# Minibinder variants against a bacterial B12-binding domain

A phenylalanine on a surface loop is the landmark of this site on the target, a bacterial B12-binding domain-containing protein. The starting design, a 74-residue minibinder, gathered its first and third helices around that ring, laid its second helix across neighboring target helices, and extended its tail toward the target's strands. All structures and binding effects described here were predicted by computation, and none was measured.

Target sequence: MVDLNLLYEAILGGKLEQSVEVTNQAIAEGVEPQAIINGYMIKAMEEVGQRFQRGEAFVPNLLMAARAMKGSLDILKPLMKGDASTSLGKVVIGTVKGDLHDIGKNLVASMLEGCGFEVINLGVDVGSEKFIEAVKENKADILCLSALLTTTMNYMKEVIDALQAAGMRDEVKVMVGGAPVTNAFAQQVGADGYSEDASEAVAVARKLVSA

Starting binder sequence: SDETEEEKRARRLRLLAEIRRFLEEALAEDPDPNDPFGIVLRDYHRVLEAGLRRIPLSAADEEALLAVLMHPKW

The two are predicted to dock like this:
């Protein structure tokens, strides 16, 4: 009998090969994919995120855990039956117009993908029309907006206003982040969520798609 | 009680060394140069290595480098 606590430890420790090996063994023994995901994999990602918040884990720990989780998820997804996607949801992410910073945004995108979201990363210097087109074309569940400058963060309101003008505001959840962005600013521009960092971003995204 | 400046610096340098070790271990296990996780890992490693080449580092430089690696904003 496979010990699925080994999967938990493998993901928490960022051990991709071990994560995949234990996952394959669980499948061979007939363990239900949803039980593997909910009982062990999600719990491991929650723990590494908490360690990161406490200063007990760092960026490489987050990335390696996300990579290990994605390795196991890629094996499990094809085995899940039904018409519904095994994805938690679709996320469009980008840095707003006039802003070229992306290293922290790309960390967020990697964490979301590792945790089971499908991520469409538009890159940097993204105008409101491109955000609207991407949300519409992909039927995105969440739109994530990043800014690193106080002068560019005001374009977040432009994007949210453009969603409203297009009649799409109620069809997508908007999450904002970036160094100058605060929860107060997020509320002011009418965003649905705010996060300070990549681990919090995953938690907020999960909450937004469950609402 | 407050740490001395020497104790604060020693702790910062230990953290930077630990993060560097984790990054280098992670990169050694990256099998695909086009893997999205590996690309972000290399970006952070490049930031760390560029910061460490500025010798000597001030306390403010050490804190800024740690902030990027421990509390990155998005």
């Amino acid at each position: 009998m496979v010990d699925l606590n080994l999967l938990y430890e493998a993901i928490l420790g960022g051990k991709l090969e071990q994560s995949v090996e234990v996952t394959n063994q669980a499948i061979a023994e007939g363990v239900e994919p949803q039980a593997i995901i909910n009982g062990y994999m999600i719990k491991a990602m929650e723990e590494v995120g908490q360690r990161f918040q406490r200063g007990e884990a760092f960026v490489p720990n987050l990335l390696m855990a996300a990579r290990a989780m994605k390795g196991s998820l890629d094996i499990l997804k094809p085995l899940m039956k039904g018409d519904a996607s095994t994805s938690l949801g679709k996320v469009v992410i980008g840095t707003v117009k006039g802003d070229l910073h992306d290293i922290g945004k790309n960390l967020v995108a990697s964490m979301l993908e590792g945790c089971g979201f499908e991520v469409i990363n538009l890159g940097v210097d993204v105008g409101s029309e491109k955000f609207i087109e991407a949300v519409k074309e992909n039927k995105a569940d969440i739109l994530c907006l990043s800014a690193l400058l106080t002068t560019t963060m005001n374009y977040m309101k432009e994007v949210i206003d453009a969603l409203q003008a297009a009649g799409m505001r109620d069809e997508v959840k908007v999450m904002v982040g970036g160094a100058p962005v605060t929860n107060a600013f997020a509320q002011q521009v009418g965003a649905d969520g705010y996060s300070e960092d990549a681990s919090e971003a995953v938690a907020v995204a999960r909450k937004l798609v469950s609402a | 009680s407050d740490e001395t400046e020497e104790e604060k610096r020693a702790r910062r340098l230990r953290l930077l060394a630990e993060i560097r070790r984790f990054l280098e271990e992670a990169l050694a296990e990256d099998p695909d140069p086009n893997d999205p996780f590996g690309i972000v890992l290399r970006d952070y490693h490049r930031v760390l290595e560029a910061g460490l080449r500025r010798i000597p580092l001030s306390a403010a430089d050490e804190e800024a480098l740690l902030a990027v690696l421990m509390h990155p904003k998005w």

Each variant made one swap in the binder and was compared with the best design so far, initially the starting design.

## The tail and the first helix

The predicted affinity of the W74G variant came out far behind that of the starting design. W74, the binder's last residue, had reached in among target I93, V108, C144, L145 and M175, with hydrogen bonds to target S146 and S195. With glycine there, the binder could not be placed reliably on the target. Removing the indole probably emptied a largely hydrophobic pocket and loosened the tail.

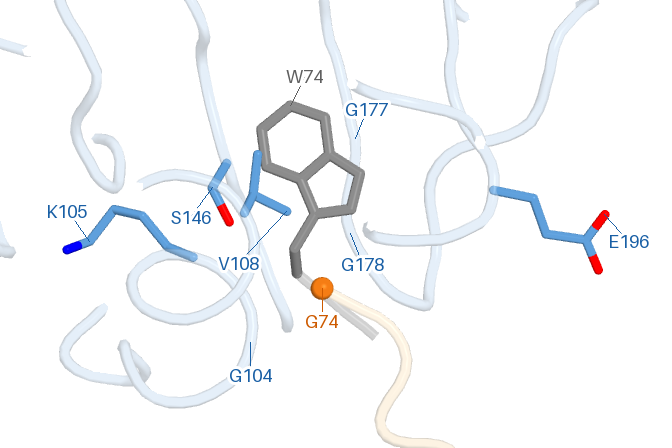
W74G, with the old residue in gray, the new one in orange, and target residues including V108, S146 and G177 in blue. The close-ups each come from a single predicted structure, whose polar contacts are dashed; the text follows the consensus of the predictions, so the two can differ.

Predicted affinity fell after E29N. Binder E29, late in the first helix, had made a backbone hydrogen bond to target R67. Asparagine kept no steady contact with the target, and binder E18 also lost its packing against target F58. Asparagine is a poor helix former, so it may have disturbed the backbone geometry behind that bond.

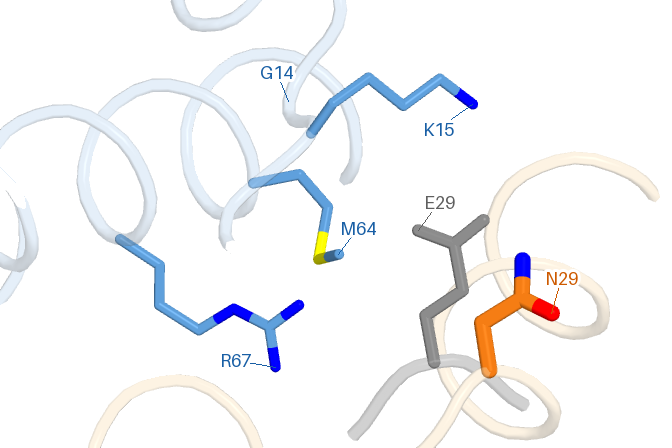
E29N, shown with target G14, K15, M64 and R67.

The model suggested that P72W left affinity far lower than before. The tail proline had rested against target F52, V59 and L107, whereas the variant had no dependable bound arrangement. Tryptophan is much larger and lacks proline's backbone constraint, so either crowding or a more flexible tail could have been responsible.

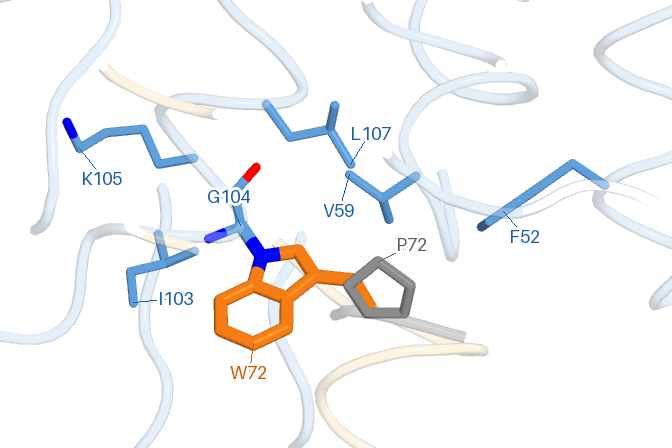
P72W among target residues including F52, V59, I103 and L107.

For L15F, computed binding was far weaker than that of the best design so far. Binder L15, in the first helix, had leaned on target F58, the landmark phenylalanine. The swap left the complex too uncertain to assign contacts. Although aromatic rings often pair well, a rigid ring may not have fitted the space that leucine occupied.

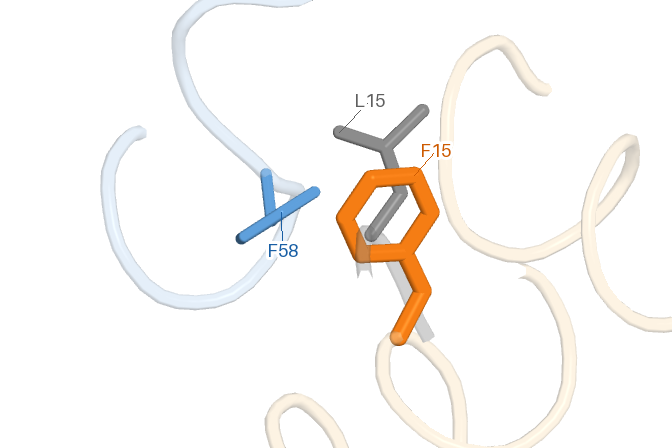
L15F beside target F58.

## The surface around target R67

Set against the best design so far, F37T came out behind in predicted affinity. From the second helix, binder F37 had spanned target A66, R67, K70, S110 and G114. Threonine reached only target L63 and R67. The short, polar side chain apparently could not replace the broad nonpolar face of the ring.

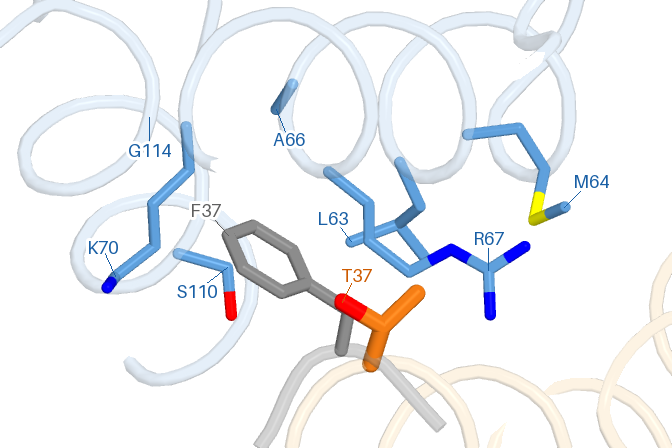
F37T with target residues including L63, A66, R67, K70 and S110.

After E29A, expected affinity was about unchanged. Alanine preserved the backbone hydrogen bond to target R67 that asparagine had lost. This suggested that a helix-friendly residue mattered more at binder position 29 than glutamate's charge or length. The swap was not carried forward.

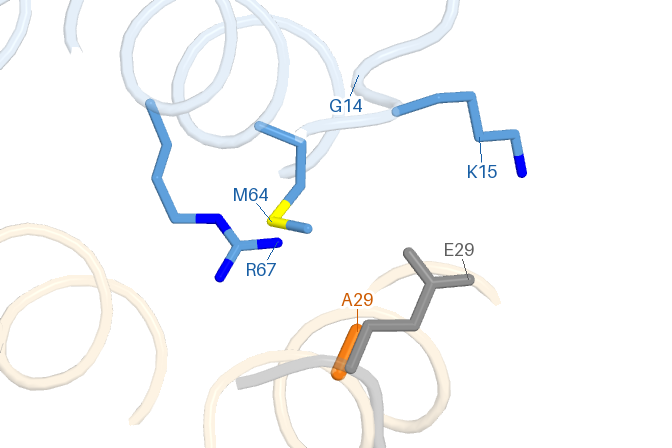
E29A near target G14, K15, M64 and R67.

Modelling put the affinity of D35W far below that of the best design so far. Binder D35, in the loop before the second helix, had only grazed target R67, yet tryptophan left no reliable binding mode. So slight a contact did not explain the loss. Aspartate often stabilizes turns and helix starts, and may have been supporting the binder's own shape.

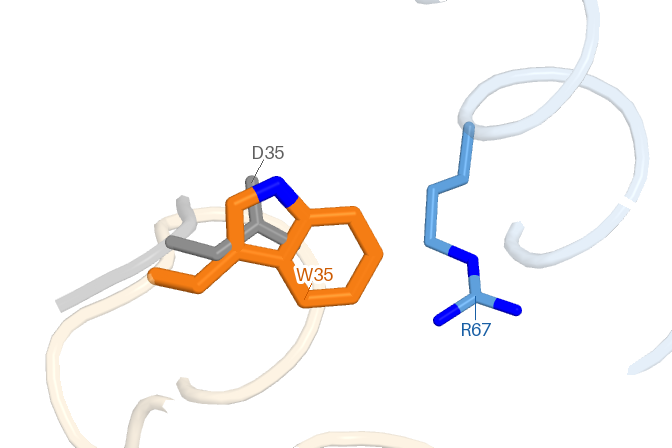
D35W next to target R67.

## The tail pocket and the patch at target M64

Binding of the W74Y variant was predicted to be far weaker than that of the best design so far. Where tryptophan had packed against the target's strands and hydrogen-bonded to target S195, tyrosine gave no trustworthy complex. Together with the glycine result, this implied that the pocket favored the particular size, shape and hydrogen-bonding geometry of an indole.

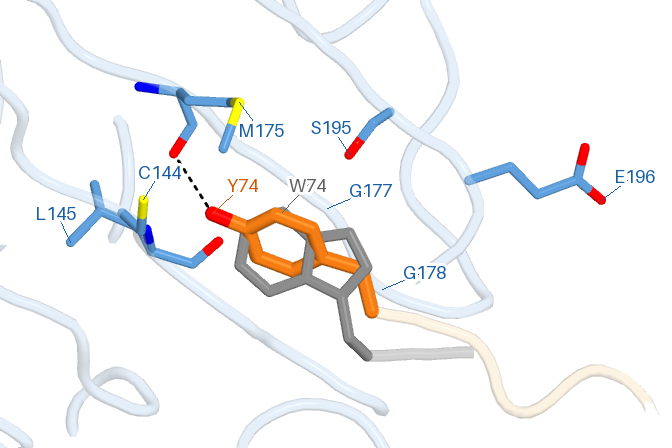
W74Y with target residues including C144, L145, M175 and S195.

The computed affinity of A26G trailed that of the best design so far. The methyl group of binder A26, in the first helix, had sat against target M64, while glycine merely brushed target M64 and R67. Binder E29 gained a salt bridge to that arginine, but the lost packing and glycine's tendency to destabilize helices probably outweighed it.

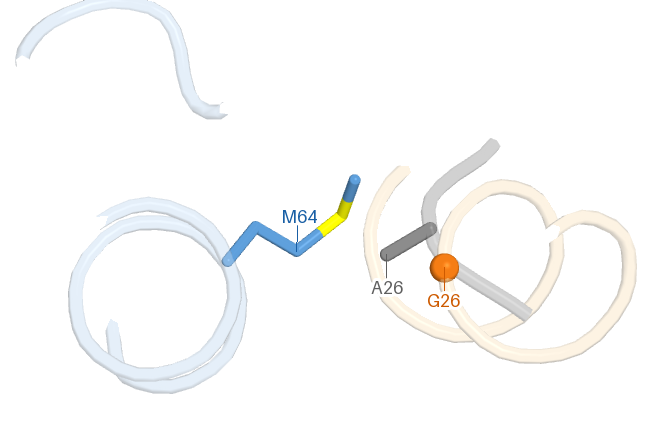
A26G beside target M64.

Predicted affinity dropped sharply after P72F. Proline's fit against target F52, V59 and L107 again gave way to a complex that could not be modelled with confidence. Both aromatic replacements fared badly despite these hydrophobic neighbors, which pointed to a need for compactness, a constrained backbone, or both.

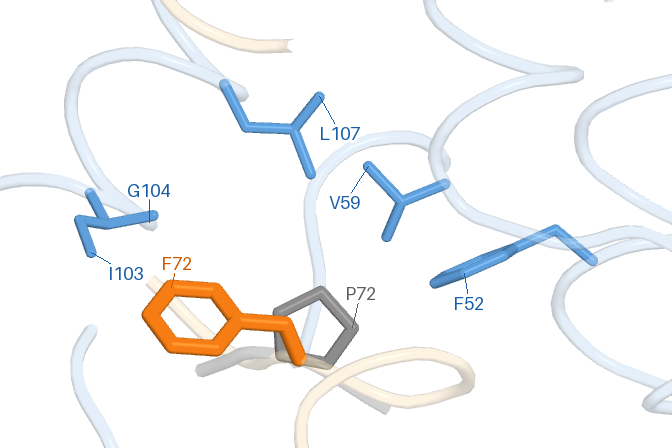
P72F amid target F52, V59, I103, G104 and L107.

## The first helix and its adjoining loop

The model indicated that D30W lowered affinity. Binder D30, just past the first helix, had scarcely reached target R67. Tryptophan packed against target L63, M64 and R67, but binder L15 lost target F58 and binder P72 lost target L107. The bulky ring may have gained local contact by shifting the rest of the binder. The starting design remained the best so far.

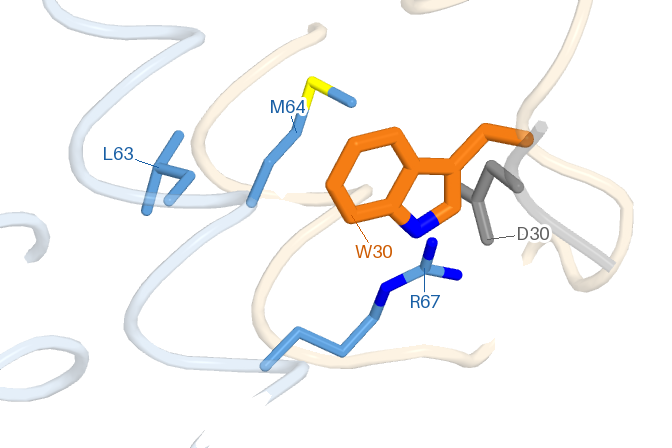
D30W with target L63, M64 and R67.

For F22L, predicted binding was stronger than that of the starting design, making this variant the best design so far. Leucine met the same target residues from the first helix, F58 and P60, while binder E18 lost its contact with target F58. The contacts did not explain the gain, although a smaller, more adaptable side chain may have settled better against those rings.

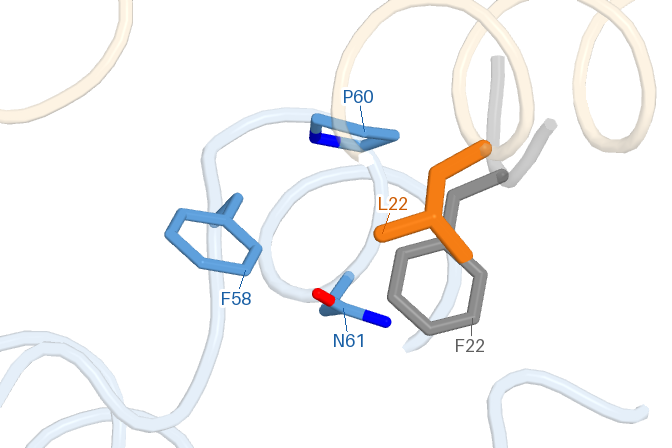
F22L against target F58, P60 and N61.

D30I, made on the F22L design, came out ahead in modelled affinity and was kept. In that background, binder D30 had packed against target R67 and formed a salt bridge with it. Isoleucine packed against both target M64 and R67, and binder D35 took over the salt bridge. Binder E29 also gained contact with target M64, as did binder F37 with target L63. A moderately sized nonpolar residue plausibly suited the methionine and the arginine's aliphatic stem, while the charge still found a partner.

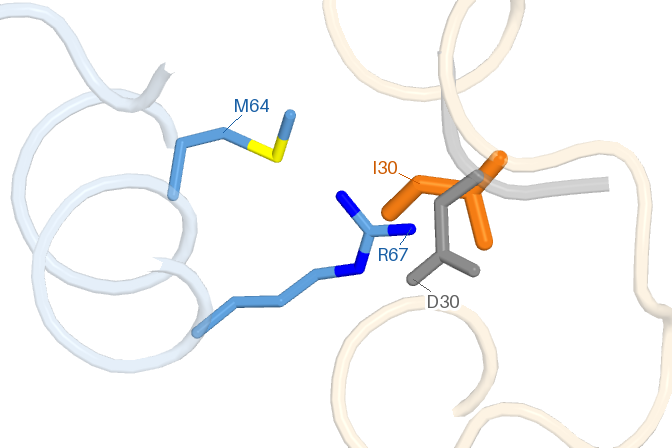
D30I alongside target M64 and R67.

Expected affinity after I30A stayed about the same. Alanine still touched target R67 but no longer reached target M64. Binder F37 lost target L63, while binder E29 regained its backbone hydrogen bond to target R67. These changes may have offset each other, or the earlier gain may have owed more to removing aspartate than to isoleucine's packing. I30 stayed in the design.

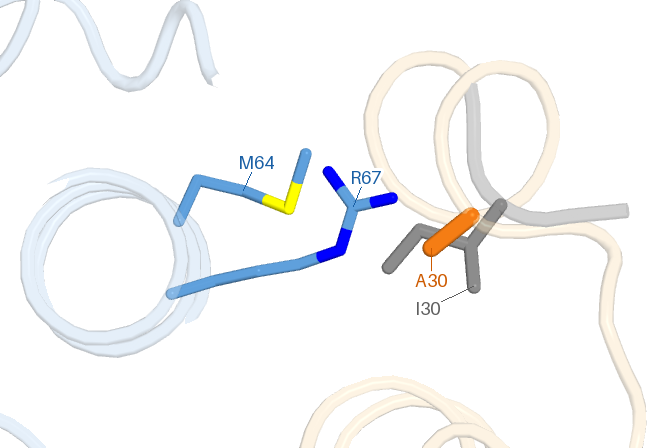
I30A alongside target M64 and R67.

## The third helix and the base of the tail

The model suggested that L69F raised affinity, and the swap joined F22L and D30I in the best design so far. Binder L69, in the third helix, had shared a backbone-to-backbone hydrogen bond with target V59 in the starting design, but by this stage made only glancing contact. Phenylalanine restored the bond, presumably by repositioning the main chain. Binder P72 gained target D197, binder K73 lost its packing against target E196, and binder D43 came close to the like-charged target D102.

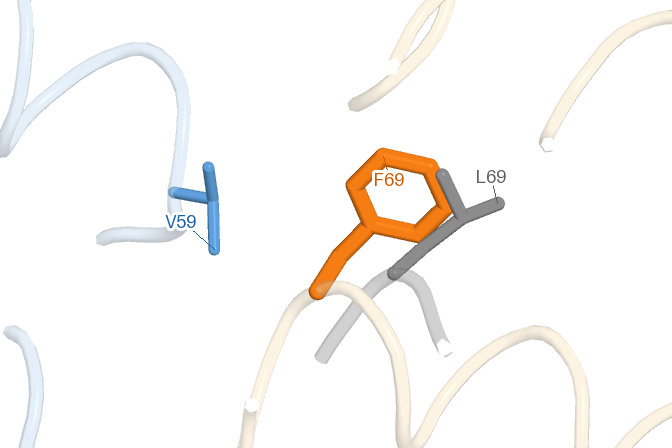
L69F near target V59.

Computed binding of the H71K variant was on par with that of the best design so far. Histidine and lysine at this tail position both only skimmed target F52 and D197. Lysine formed no salt bridge with that aspartate, so its positive charge seemed to add little, and H71 was retained.

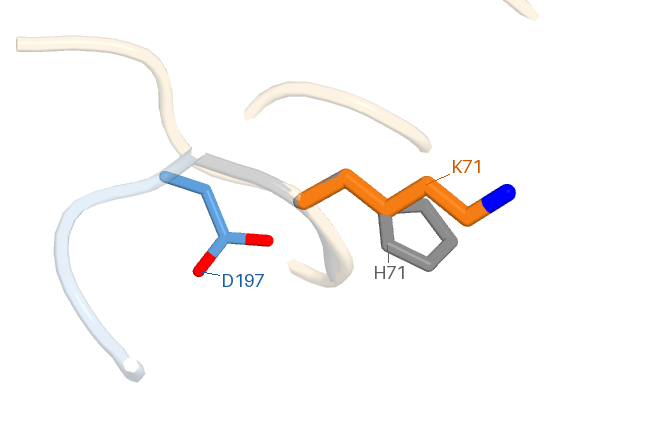
H71K near target D197.

## The whole interface

The best design overall carried F22L/D30I/L69F. It was predicted to bind far better than the starting design, and its interface was modelled with confidence.

Final binder sequence: SDETEEEKRARRLRLLAEIRRLLEEALAEIPDPNDPFGIVLRDYHRVLEAGLRRIPLSAADEEALLAVFMHPKW

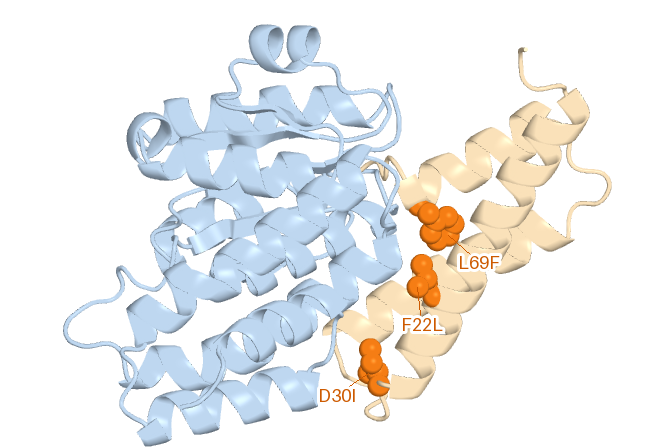
The final complex, with the target in pale blue, the binder in pale orange, and the side chains changed by F22L/D30I/L69F as orange spheres.

## What this target wants from a binder

The predictions favored a tail with tryptophan at binder position 74, reaching the target's strands, and proline at 72, against target F52, V59 and L107. Nearby, they preferred phenylalanine to leucine at binder position 69, where the backbone paired with target V59. Around target F58 and P60 the preference ran the other way, with leucine ahead of phenylalanine at binder positions 15 and 22.

Along the target helix bearing M64 and R67, the favored binder had a broad aromatic ring at 37, alanine at 26, helix-friendly glutamate or alanine at 29, a small or medium nonpolar residue at 30, and aspartate at 35.

The predictions argued against shrinking binder W74 or F37, putting glycine at 26 or asparagine at 29, and introducing bulky aromatics at 15, 30, 35 or 72. Added contact alone did not ensure better predicted binding: side chains appeared to do best when they fitted their own patch without disturbing the rest of the interface.